The target is RPB7, a subunit of DNA-directed RNA polymerase II, from Euplotes crassus. The site of interest is a surface of beta strands and their neighbouring loops.

Target sequence: MVELERVIRLEPRDLEPELESIISTKLSRMMKGTCSGDNGYIIDIISVGNIGDGLILDTNGEVEFPVKYTALIFKPNKGDVMDGIVTSVTQNSIIVTVGPQKVMIAHSSMPSNIEYDPSSKVYKTPEMDIIIKEDDEIRFRIIGVSFLASEITCAGSIDEPYLGPINTGGDP

Starting design, a helical minibinder of 68 residues: SPSNMSREELLKEHKEKLEKVEKKGGLEAEFLIPLLKDLIEKAEKGEEIEEAVELFNAFREAIRKLIQ

Modelled complex:
Amino acid sequence: MVELERVIRLEPRDLEPELESIISTKLSRMMKGTCSGDNGYIIDIISVGNIGDGLILDTNGEVEFPVKYTALIFKPNKGDVMDGIVTSVTQNSIIVTVGPQKVMIAHSSMPSNIEYDPSSKVYKTPEMDIIIKEDDEIRFRIIGVSFLASEITCAGSIDEPYLGPINTGGDP
Amino acid sequence: SPSNMSREELLKEHKEKLEKVEKKGGLEAEFLIPLLKDLIEKAEKGEEIEEAVELFNAFREAIRKLIQ
């Protein structure tokens, strides 16, 4: 969670007795789901802190409020290890979803002996010690991050020890 | 094999790849389009491109197979 600050501008018609609720609603509408290079994705607004004194703008009668708030963020960084759910399996890659973020893991970023089976739509090794299918939980490392036009694009890898599908059911 | 292409020729080649990826569509294309756009934009602006090139190289074969 991260503490942030933003100036919220309200029109005169928005100045109602429940100002905190109006500011909270507007802040959520403006910021939730947005993405920046510095903060990643804002997942949710956890709390609205201090609402400062309003400054009336001479030109149009709008009022600016400095607002401190706490947000839940998601910011992927190169080198991060994360767990996600396989949401797509294709001949050339898998797509893994972590919260709001999609991560592509190319076939070349998987162990070299892994093969795609088009009939079952899974990746598997000849020894069957690694099997990757849709809906599996998988541990991966972020190997690249790109930010453009309010989007983050991530590349991942499972070509390391301790990475790959997570067997959470326990071996009997 | 790689050639000694000028910077302008390399940019043109990647823009052509972007167009082909856009035409293919689908989930892989939707993911790869921003990656290609970022590399092209940074190269055009003369920004440092090493990290973007690293990311592109991770997907080079996936891009090639998608647009074949």

Every structure and every effect on binding here comes from a computer model, not from measurement. Edits always refer to the binder, and each mutant is built on and compared with the working design, the best one so far.

What follows from L27A in helix 2 with L55N and K65A in helix 3? The starting design has no reliable placement on the target, so the old residues have no contacts to assign.

Prediction: The modelled interaction is essentially unchanged. The mutant also lacks a definite position, and the starting design remains the working design.

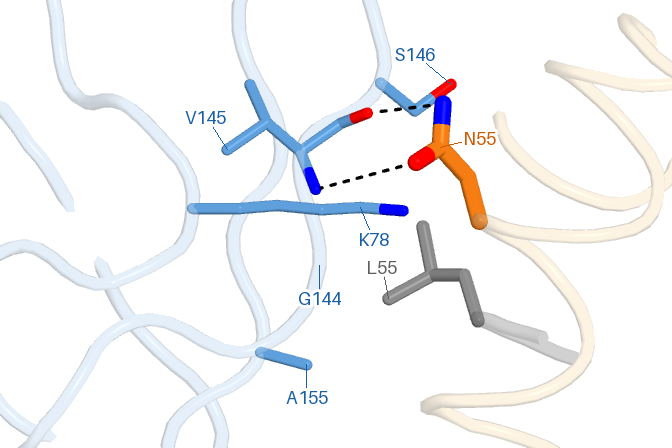
L55N, with the old side chain in gray, the new one in orange, and target K78, G144, V145, S146 and A155 in blue. Throughout, dashed lines are the polar contacts of just the one model drawn; a bond that most other predictions lack is treated as absent in the text.

How do L55E, A58Q and F59M fare together? All lie in helix 3, still without defined partners.

Prediction: The predicted effect is negative, and the edits are dropped. Neither design docks convincingly, so contacts cannot explain the difference.

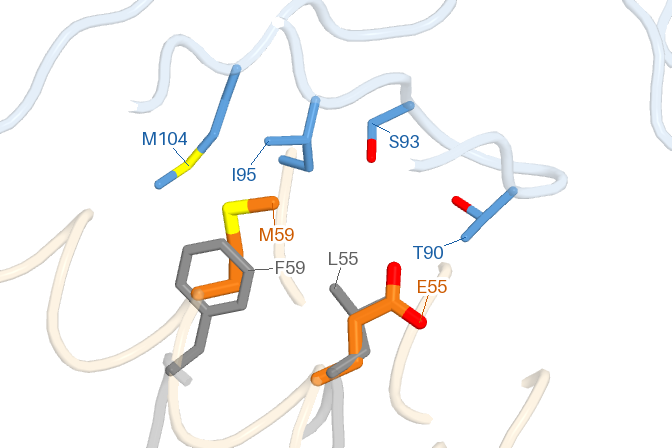
F59M and L55E near target T90, S93, I95 and M104, with the old binder laid onto the new pose.

What about L27E in helix 2 with D51 and S52 introduced in helix 3 by E51D and A52S? The old residues again have no established contacts.

Prediction: The modelled interaction gets much stronger, and this mutant becomes the working design. The binder now has a defined position. Its E27 lies against target I95 and forms a salt bridge with target K102, its D51 rests on target S146, and its S52 grazes target S146 and L148. Glutamate plausibly suits its spot because its methylene groups can cover isoleucine while its charged tip reaches lysine, though this mutant cannot divide the credit among the edits.

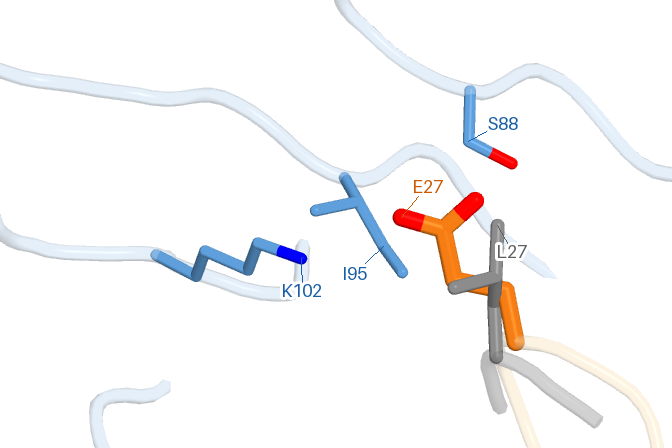
L27E beside target S88, I95 and K102.

What happens with P2S, E27F and F59Y? Binder P2, in helix 1, has no lasting partner, E27 meets target I95 and K102, and binder F59 sits against target M104 and A155.

Prediction: This mutant is far less likely to bind, by the model, and loses its defined placement. Removing the salt bridge or adding a hydroxyl to a nonpolar contact could each be responsible.

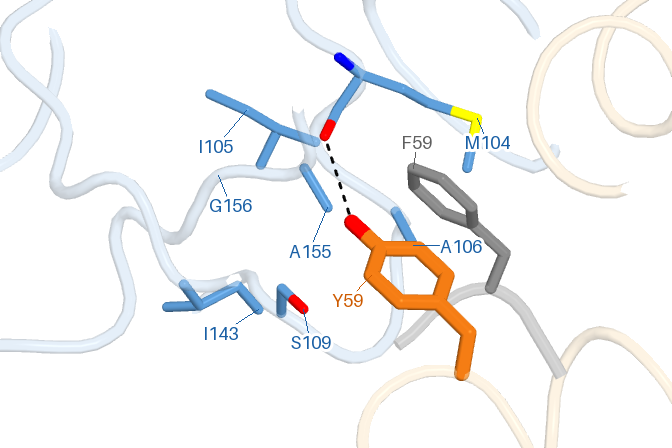
F59Y among target M104, A106, S109, I143 and A155.

What does E27V do alone? It replaces the glutamate that leans on target I95 and pairs with target K102.

Prediction: The edit is expected to hurt badly, and the model can no longer place the binder. Valine is short and uncharged, which suggests that a nonpolar group near target I95 cannot stand in for reaching the lysine.

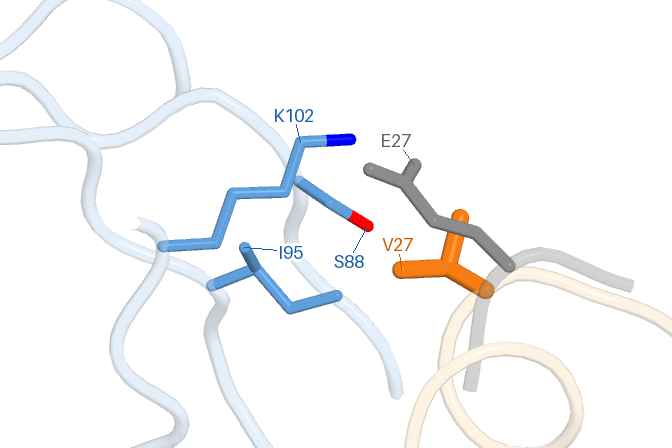
E27V near target S88, I95 and K102, with the mutant laid onto the earlier design's pose.

How does P34K compare? This helix 2 proline rests against target A149.

Prediction: The modelled interaction gets weaker, so the proline stays. Binder K34 forms a salt bridge with target E151, and binder F31, A58 and F59 gain contacts with target C154, S108 and A106, respectively. However, binder E28 loses its packing against target T90 and its hydrogen bond to target N92, and binder F31 leaves target K102. These losses may outweigh the new charge pair.

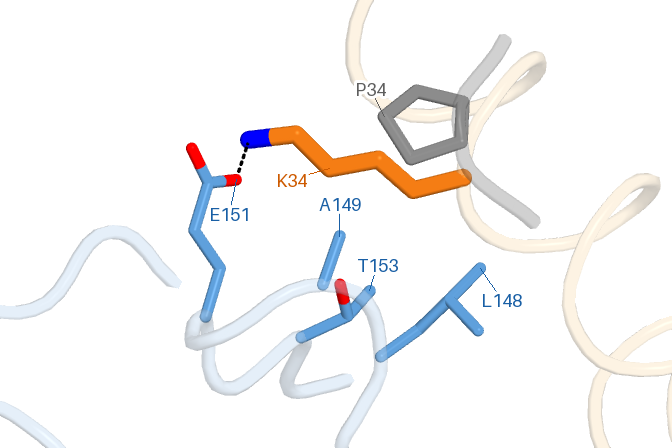
P34K beside target L148, A149, E151 and T153.

What if E27L, F31I and L55M come together? Besides the glutamate paired with target K102, they replace a helix 2 ring lying on target K102, V103, M104 and T153, and a leucine spanning target G144 to S146 and T153 to A155.

Prediction: The predicted effect is strongly negative, with no dependable docking. Losing the glutamate may be enough, so the cost of the other edits is unclear.

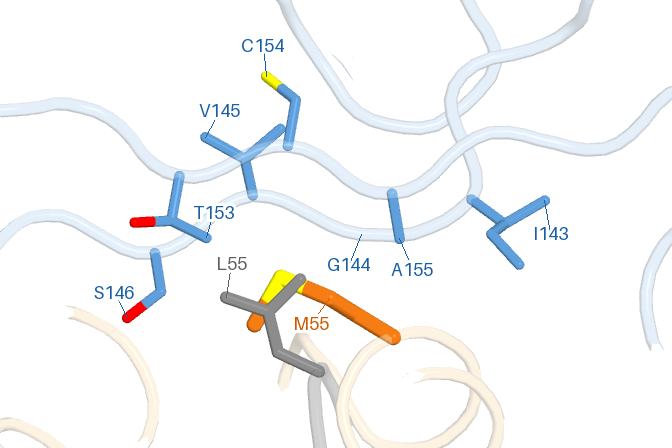
L55M over target I143 to S146 and T153 to A155.

Do E28N, D38T and A58N help or hurt? In helix 2, binder E28 hydrogen bonds to target T90, N92 and S93 and touches target M104, while binder D38 meets target L148. Binder A58 only skims target A106, S108, I143 and A155.

Prediction: They are expected to hurt greatly, and the binder's position becomes uncertain. Asparagine may be too short to keep the hydrogen bonds of position 28, although that edit is not tested alone.

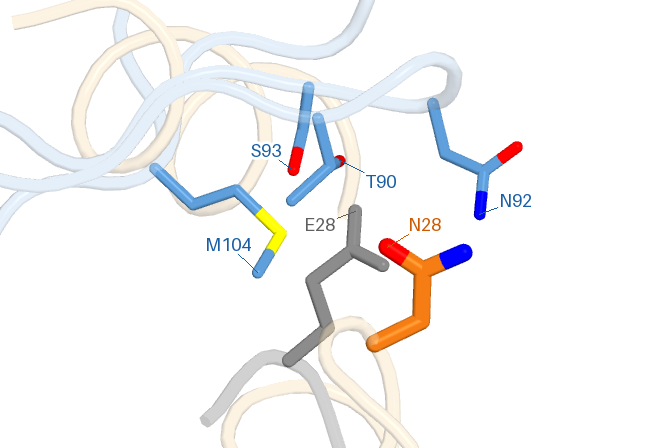
E28N near target T90, N92, S93 and M104, with the mutant laid onto the earlier design's pose.

What comes of E27G, E28M and L55Q? The two glutamates engage target K102 and the polar patch around target T90, and the leucine covers the strands bearing target G144 and T153.

Prediction: Binding becomes much less likely, by the model, which finds no settled arrangement. Each edit plausibly mismatches its surroundings: glycine removes the salt bridge, methionine lacks the carboxylate's hydrogen bonding, and glutamine puts an amide where leucine packs.

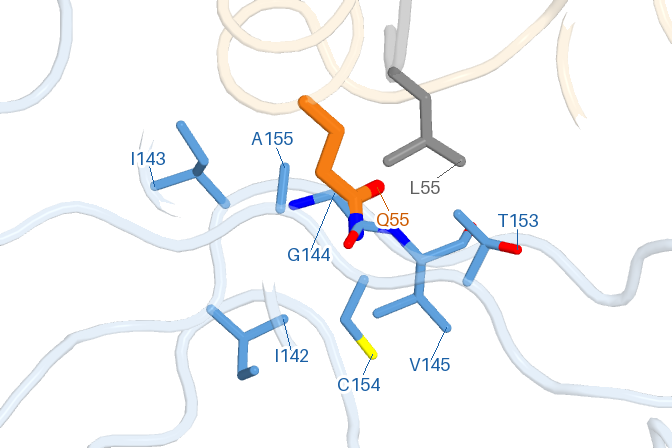
L55Q near target I143, G144, V145, T153 and A155, with the mutant laid onto the earlier design's pose.

And E27M with L55S and K65Y? Binder E27 contacts target I95 and K102, binder L55 lies across the strands, and binder K65 hydrogen bonds to target H107.

Prediction: The modelled interaction gets far weaker, leaving no trustworthy contacts. Methionine offers length without charge and serine covers much less surface than leucine, so both may contribute.

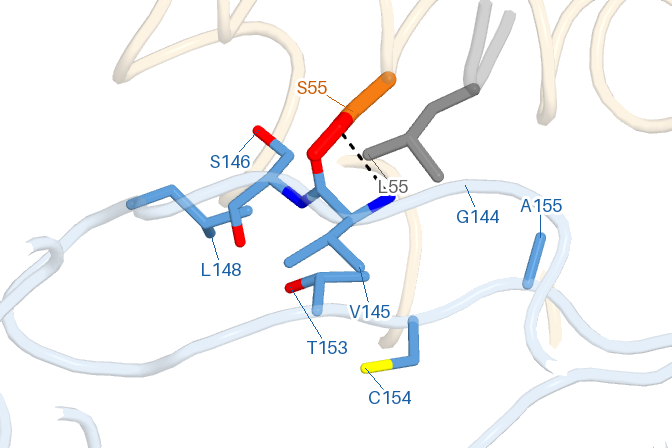
L55S over target G144 to S146, L148 and T153 to A155.

Where do E27Q, P34R and D51S lead? The old glutamate meets target I95 and K102, the proline target A149, and the aspartate target S146.

Prediction: The predicted effect is sharply negative, although the binder stays docked. Its Q27 still touches target I95 and hydrogen bonds to target K102, its R34 forms a salt bridge with target E151 and a hydrogen bond with target T153, and its S51 has no stable partner. Binder E28 and F31 lose the same contacts as with P34K. That disturbance, the missing charge at position 27 and the lost contact at 51 may all count.

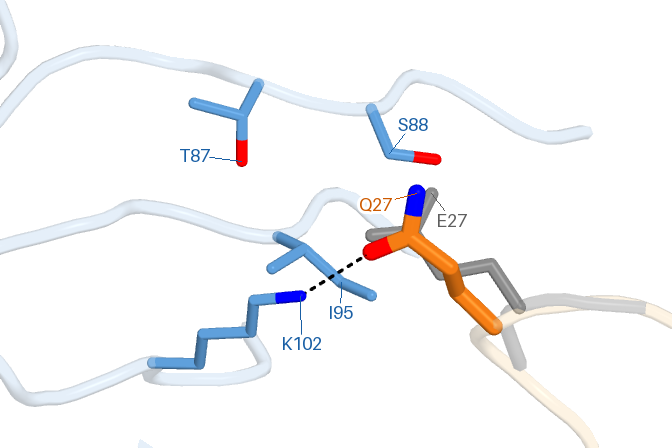
E27Q beside target T87, S88, I95 and K102.

What is the effect of E27K, F59S and E61S? The residues replaced are the partner of target K102, the ring on target M104 and A155, and a helix 3 glutamate that brushes target S108.

Prediction: The combination is expected to hurt severely, and no clear binding position survives. Lysine probably repels target K102, while serine at 59 would leave a nonpolar patch uncovered.

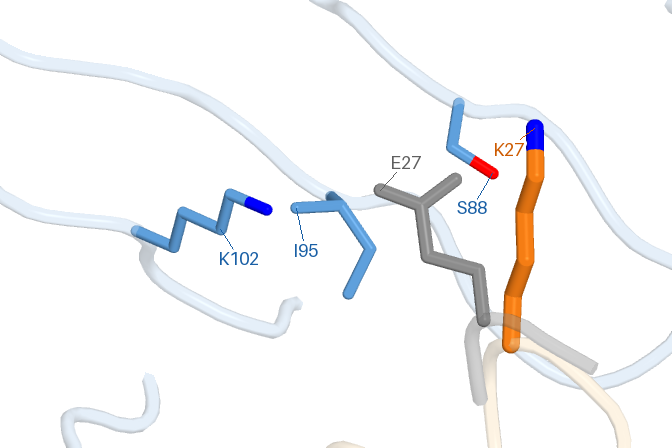
E27K beside target S88, I95 and K102.

How does A58I fare alone? This helix 3 alanine is only just within reach of target A106, S108, I143 and A155.

Prediction: The modelled interaction gets stronger, and A58I joins the working design. The isoleucine packs against target I143 and A155, although binder L55 gives up its own contact with A155. A larger nonpolar side chain seems to fill space that alanine leaves empty.

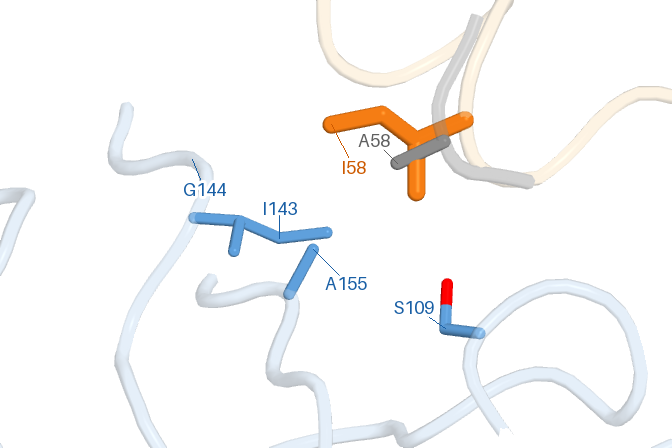
A58I beside target S109, I143, G144 and A155.

What do E28W, E54Q and L55W bring? Binder E28 hydrogen bonds to target T90, N92 and S93, binder E54 in helix 3 forms a salt bridge with target K78, and binder L55 covers target G144, S146 and T153.

Prediction: By the model, this mutant is much less likely to bind and has no definite seat on the target. The tryptophans may be too bulky, and neutral glutamine cannot keep the salt bridge.

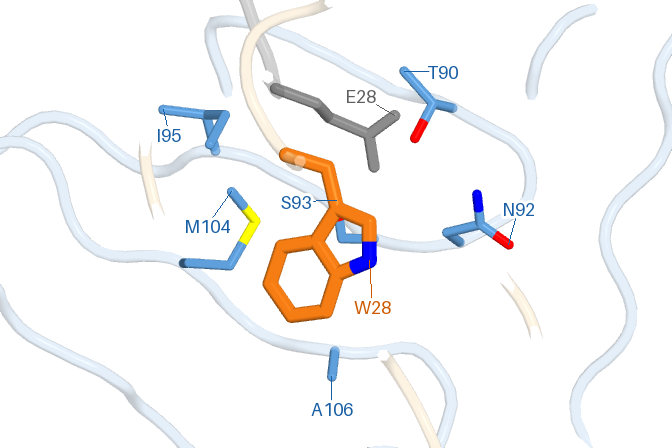
E28W among target T90, N92, S93, I95, M104 and A106.

What happens when E28K, F31H and E54D are combined? The old residues contact, in turn, the polar patch around target T90, the surface around target V103 and M104, and target K78.

Prediction: The modelled interaction weakens greatly, and the placement is unreliable. Lysine cannot accept hydrogen bonds as glutamate does, histidine is more polar than phenylalanine, and aspartate has a shorter reach. Any of these could matter.

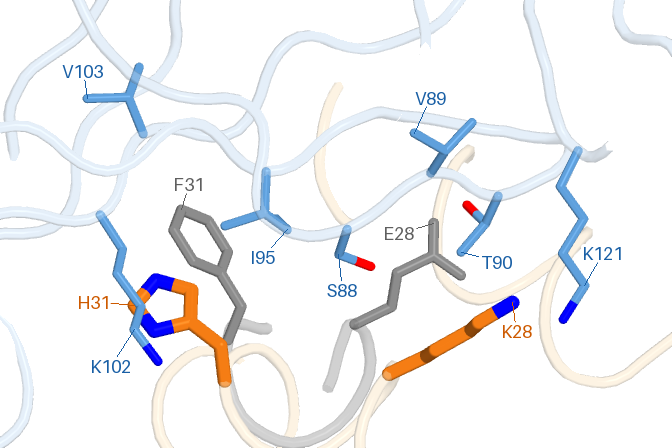
F31H and E28K with target S88, T90, I95, K102 and V103.

How about F31V, E54A and L66T? The phenylalanine lies on target K102, V103, M104 and T153, the glutamate pairs with target K78, and the helix 3 leucine grazes target N92.

Prediction: A large negative effect is predicted, though the binder still docks. Its V31 reaches only target M104, its A54 loses the salt bridge, and its T66 remains marginal. Binder E27, E30 and S52 gain contacts with target S88, K102 and S146, respectively, but these apparently cannot replace the broad ring and the charge pair.

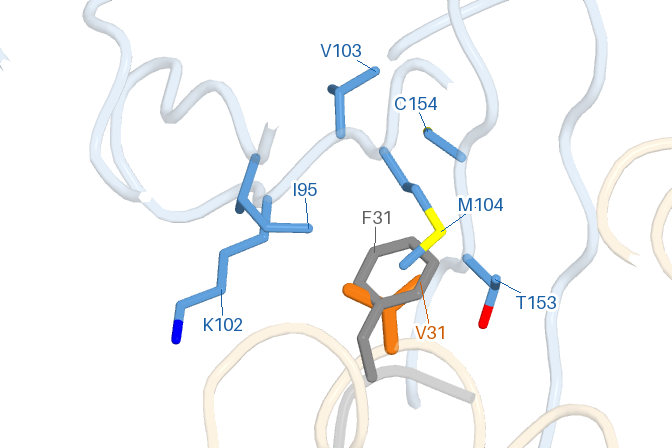
F31V among target I95, K102, V103, M104, T153 and C154.

What results from F31Y, L55K and A62S? Binder F31 and L55 both touch target T153 and the strands nearby, while binder A62, in helix 3, lightly meets target N92 and A106.

Prediction: These edits are expected to hurt a great deal, and the model cannot settle on a complex. All add polarity, and burying a charge at 55 or a hydroxyl at 31 is probably costly.

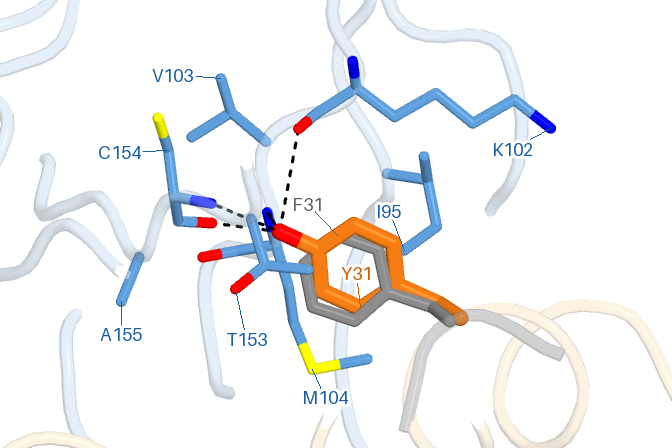
F31Y among target I95, K102 to M104 and T153 to A155.

What do H14A, P34K and D38M do together? Binder H14, in helix 1, has no regular target contact, the proline now only skims target L148 and A149, and the aspartate rests on target L148.

Prediction: The predicted effect is positive, and all three edits enter the working design. Binder M38 spreads over target S146, F147, L148, E151, I152 and T153, while binder K34 just brushes target E151 and binder A14 stays unengaged. Binder E27 gains a hydrogen bond to target T87 and packing against target S88 and K102, whereas binder E28 and L35 lose contacts with target N92 and L148. The flexible, nonpolar methionine is a plausible contributor, since P34K alone is unfavorable in the earlier background, but no mutant isolates it.

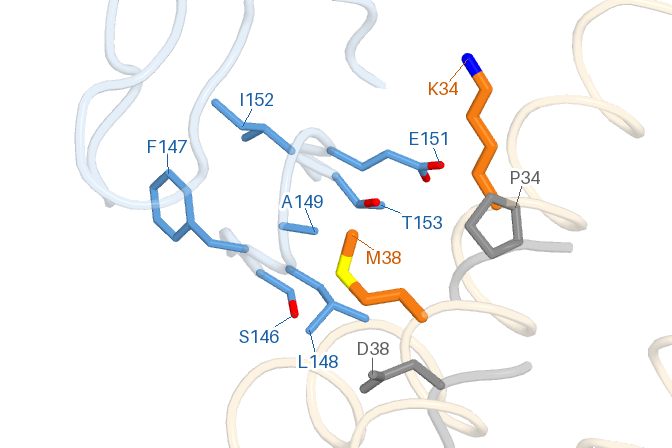
D38M and P34K beside target S146 to A149 and E151 to T153.

What does F59L do by itself? The phenylalanine covers target M104, A106 and A155.

Prediction: The modelled interaction gets much weaker, and the edit is dropped. Leucine scarcely reaches target M104, and the binder shifts. Its K34, D51 and K65 find polar partners in target E151, K78 and H107, but its E27 loses the hydrogen bond to target T87 and the packing against target S88 and K102. Being nonpolar appears insufficient here without the ring's size and shape.

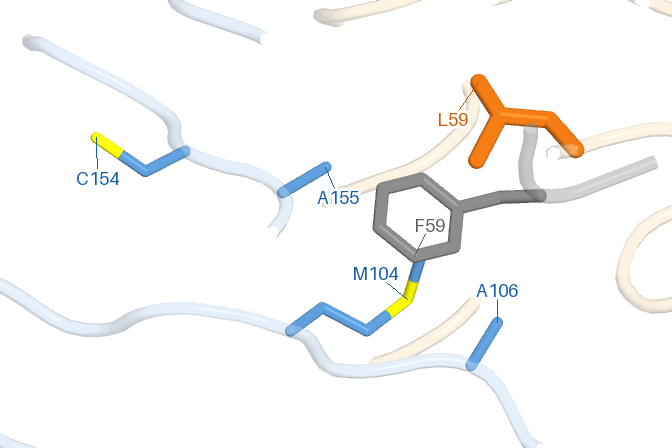
F59L beside target M104, A106, C154 and A155.

Which design comes out best overall? It carries H14A, L27E, P34K, D38M, E51D, A52S and A58I. By the model, it is far more likely to bind than the starting design, and its interface is predicted with confidence.

Final sequence: SPSNMSREELLKEAKEKLEKVEKKGGEEAEFLIKLLKMLIEKAEKGEEIEDSVELFNIFREAIRKLIQ

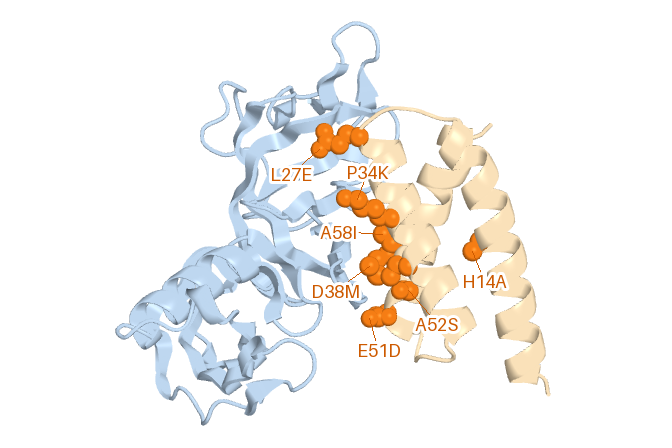
The whole final complex, with the target in pale blue, the binder in pale orange, and side chains that differ from the start as orange spheres.

What does this target want from a binder? The predictions favor two helices laying nonpolar side chains across its strands. Phenylalanine suits binder position 31, over target V103, M104 and T153, and position 59, over target M104, A106 and A155. Leucine at 55 covers target G144, S146, T153 and A155, isoleucine at 58 reaches target I143 and A155, and methionine at 38 extends the patch toward target F147 and L148.

Around this core, the predictions favor acidic side chains with specific partners: glutamate at 27 for target K102 and T87, at 28 for target T90 and S93, and at 54 for target K78. Binder K42, D51 and S52 add hydrogen bonds to target S146. Single edits support the choices at 27, 58 and 59, while the rest depend on combined edits and modelled contacts.

The predictions argue against removing or reversing the charge at 27 and against shrinking the ring at 59. Less directly, they also discourage replacing binder E28 or F31 and putting polar or very bulky residues at 55. An added salt bridge does not guarantee stronger predicted binding, particularly when established contacts are lost along with it.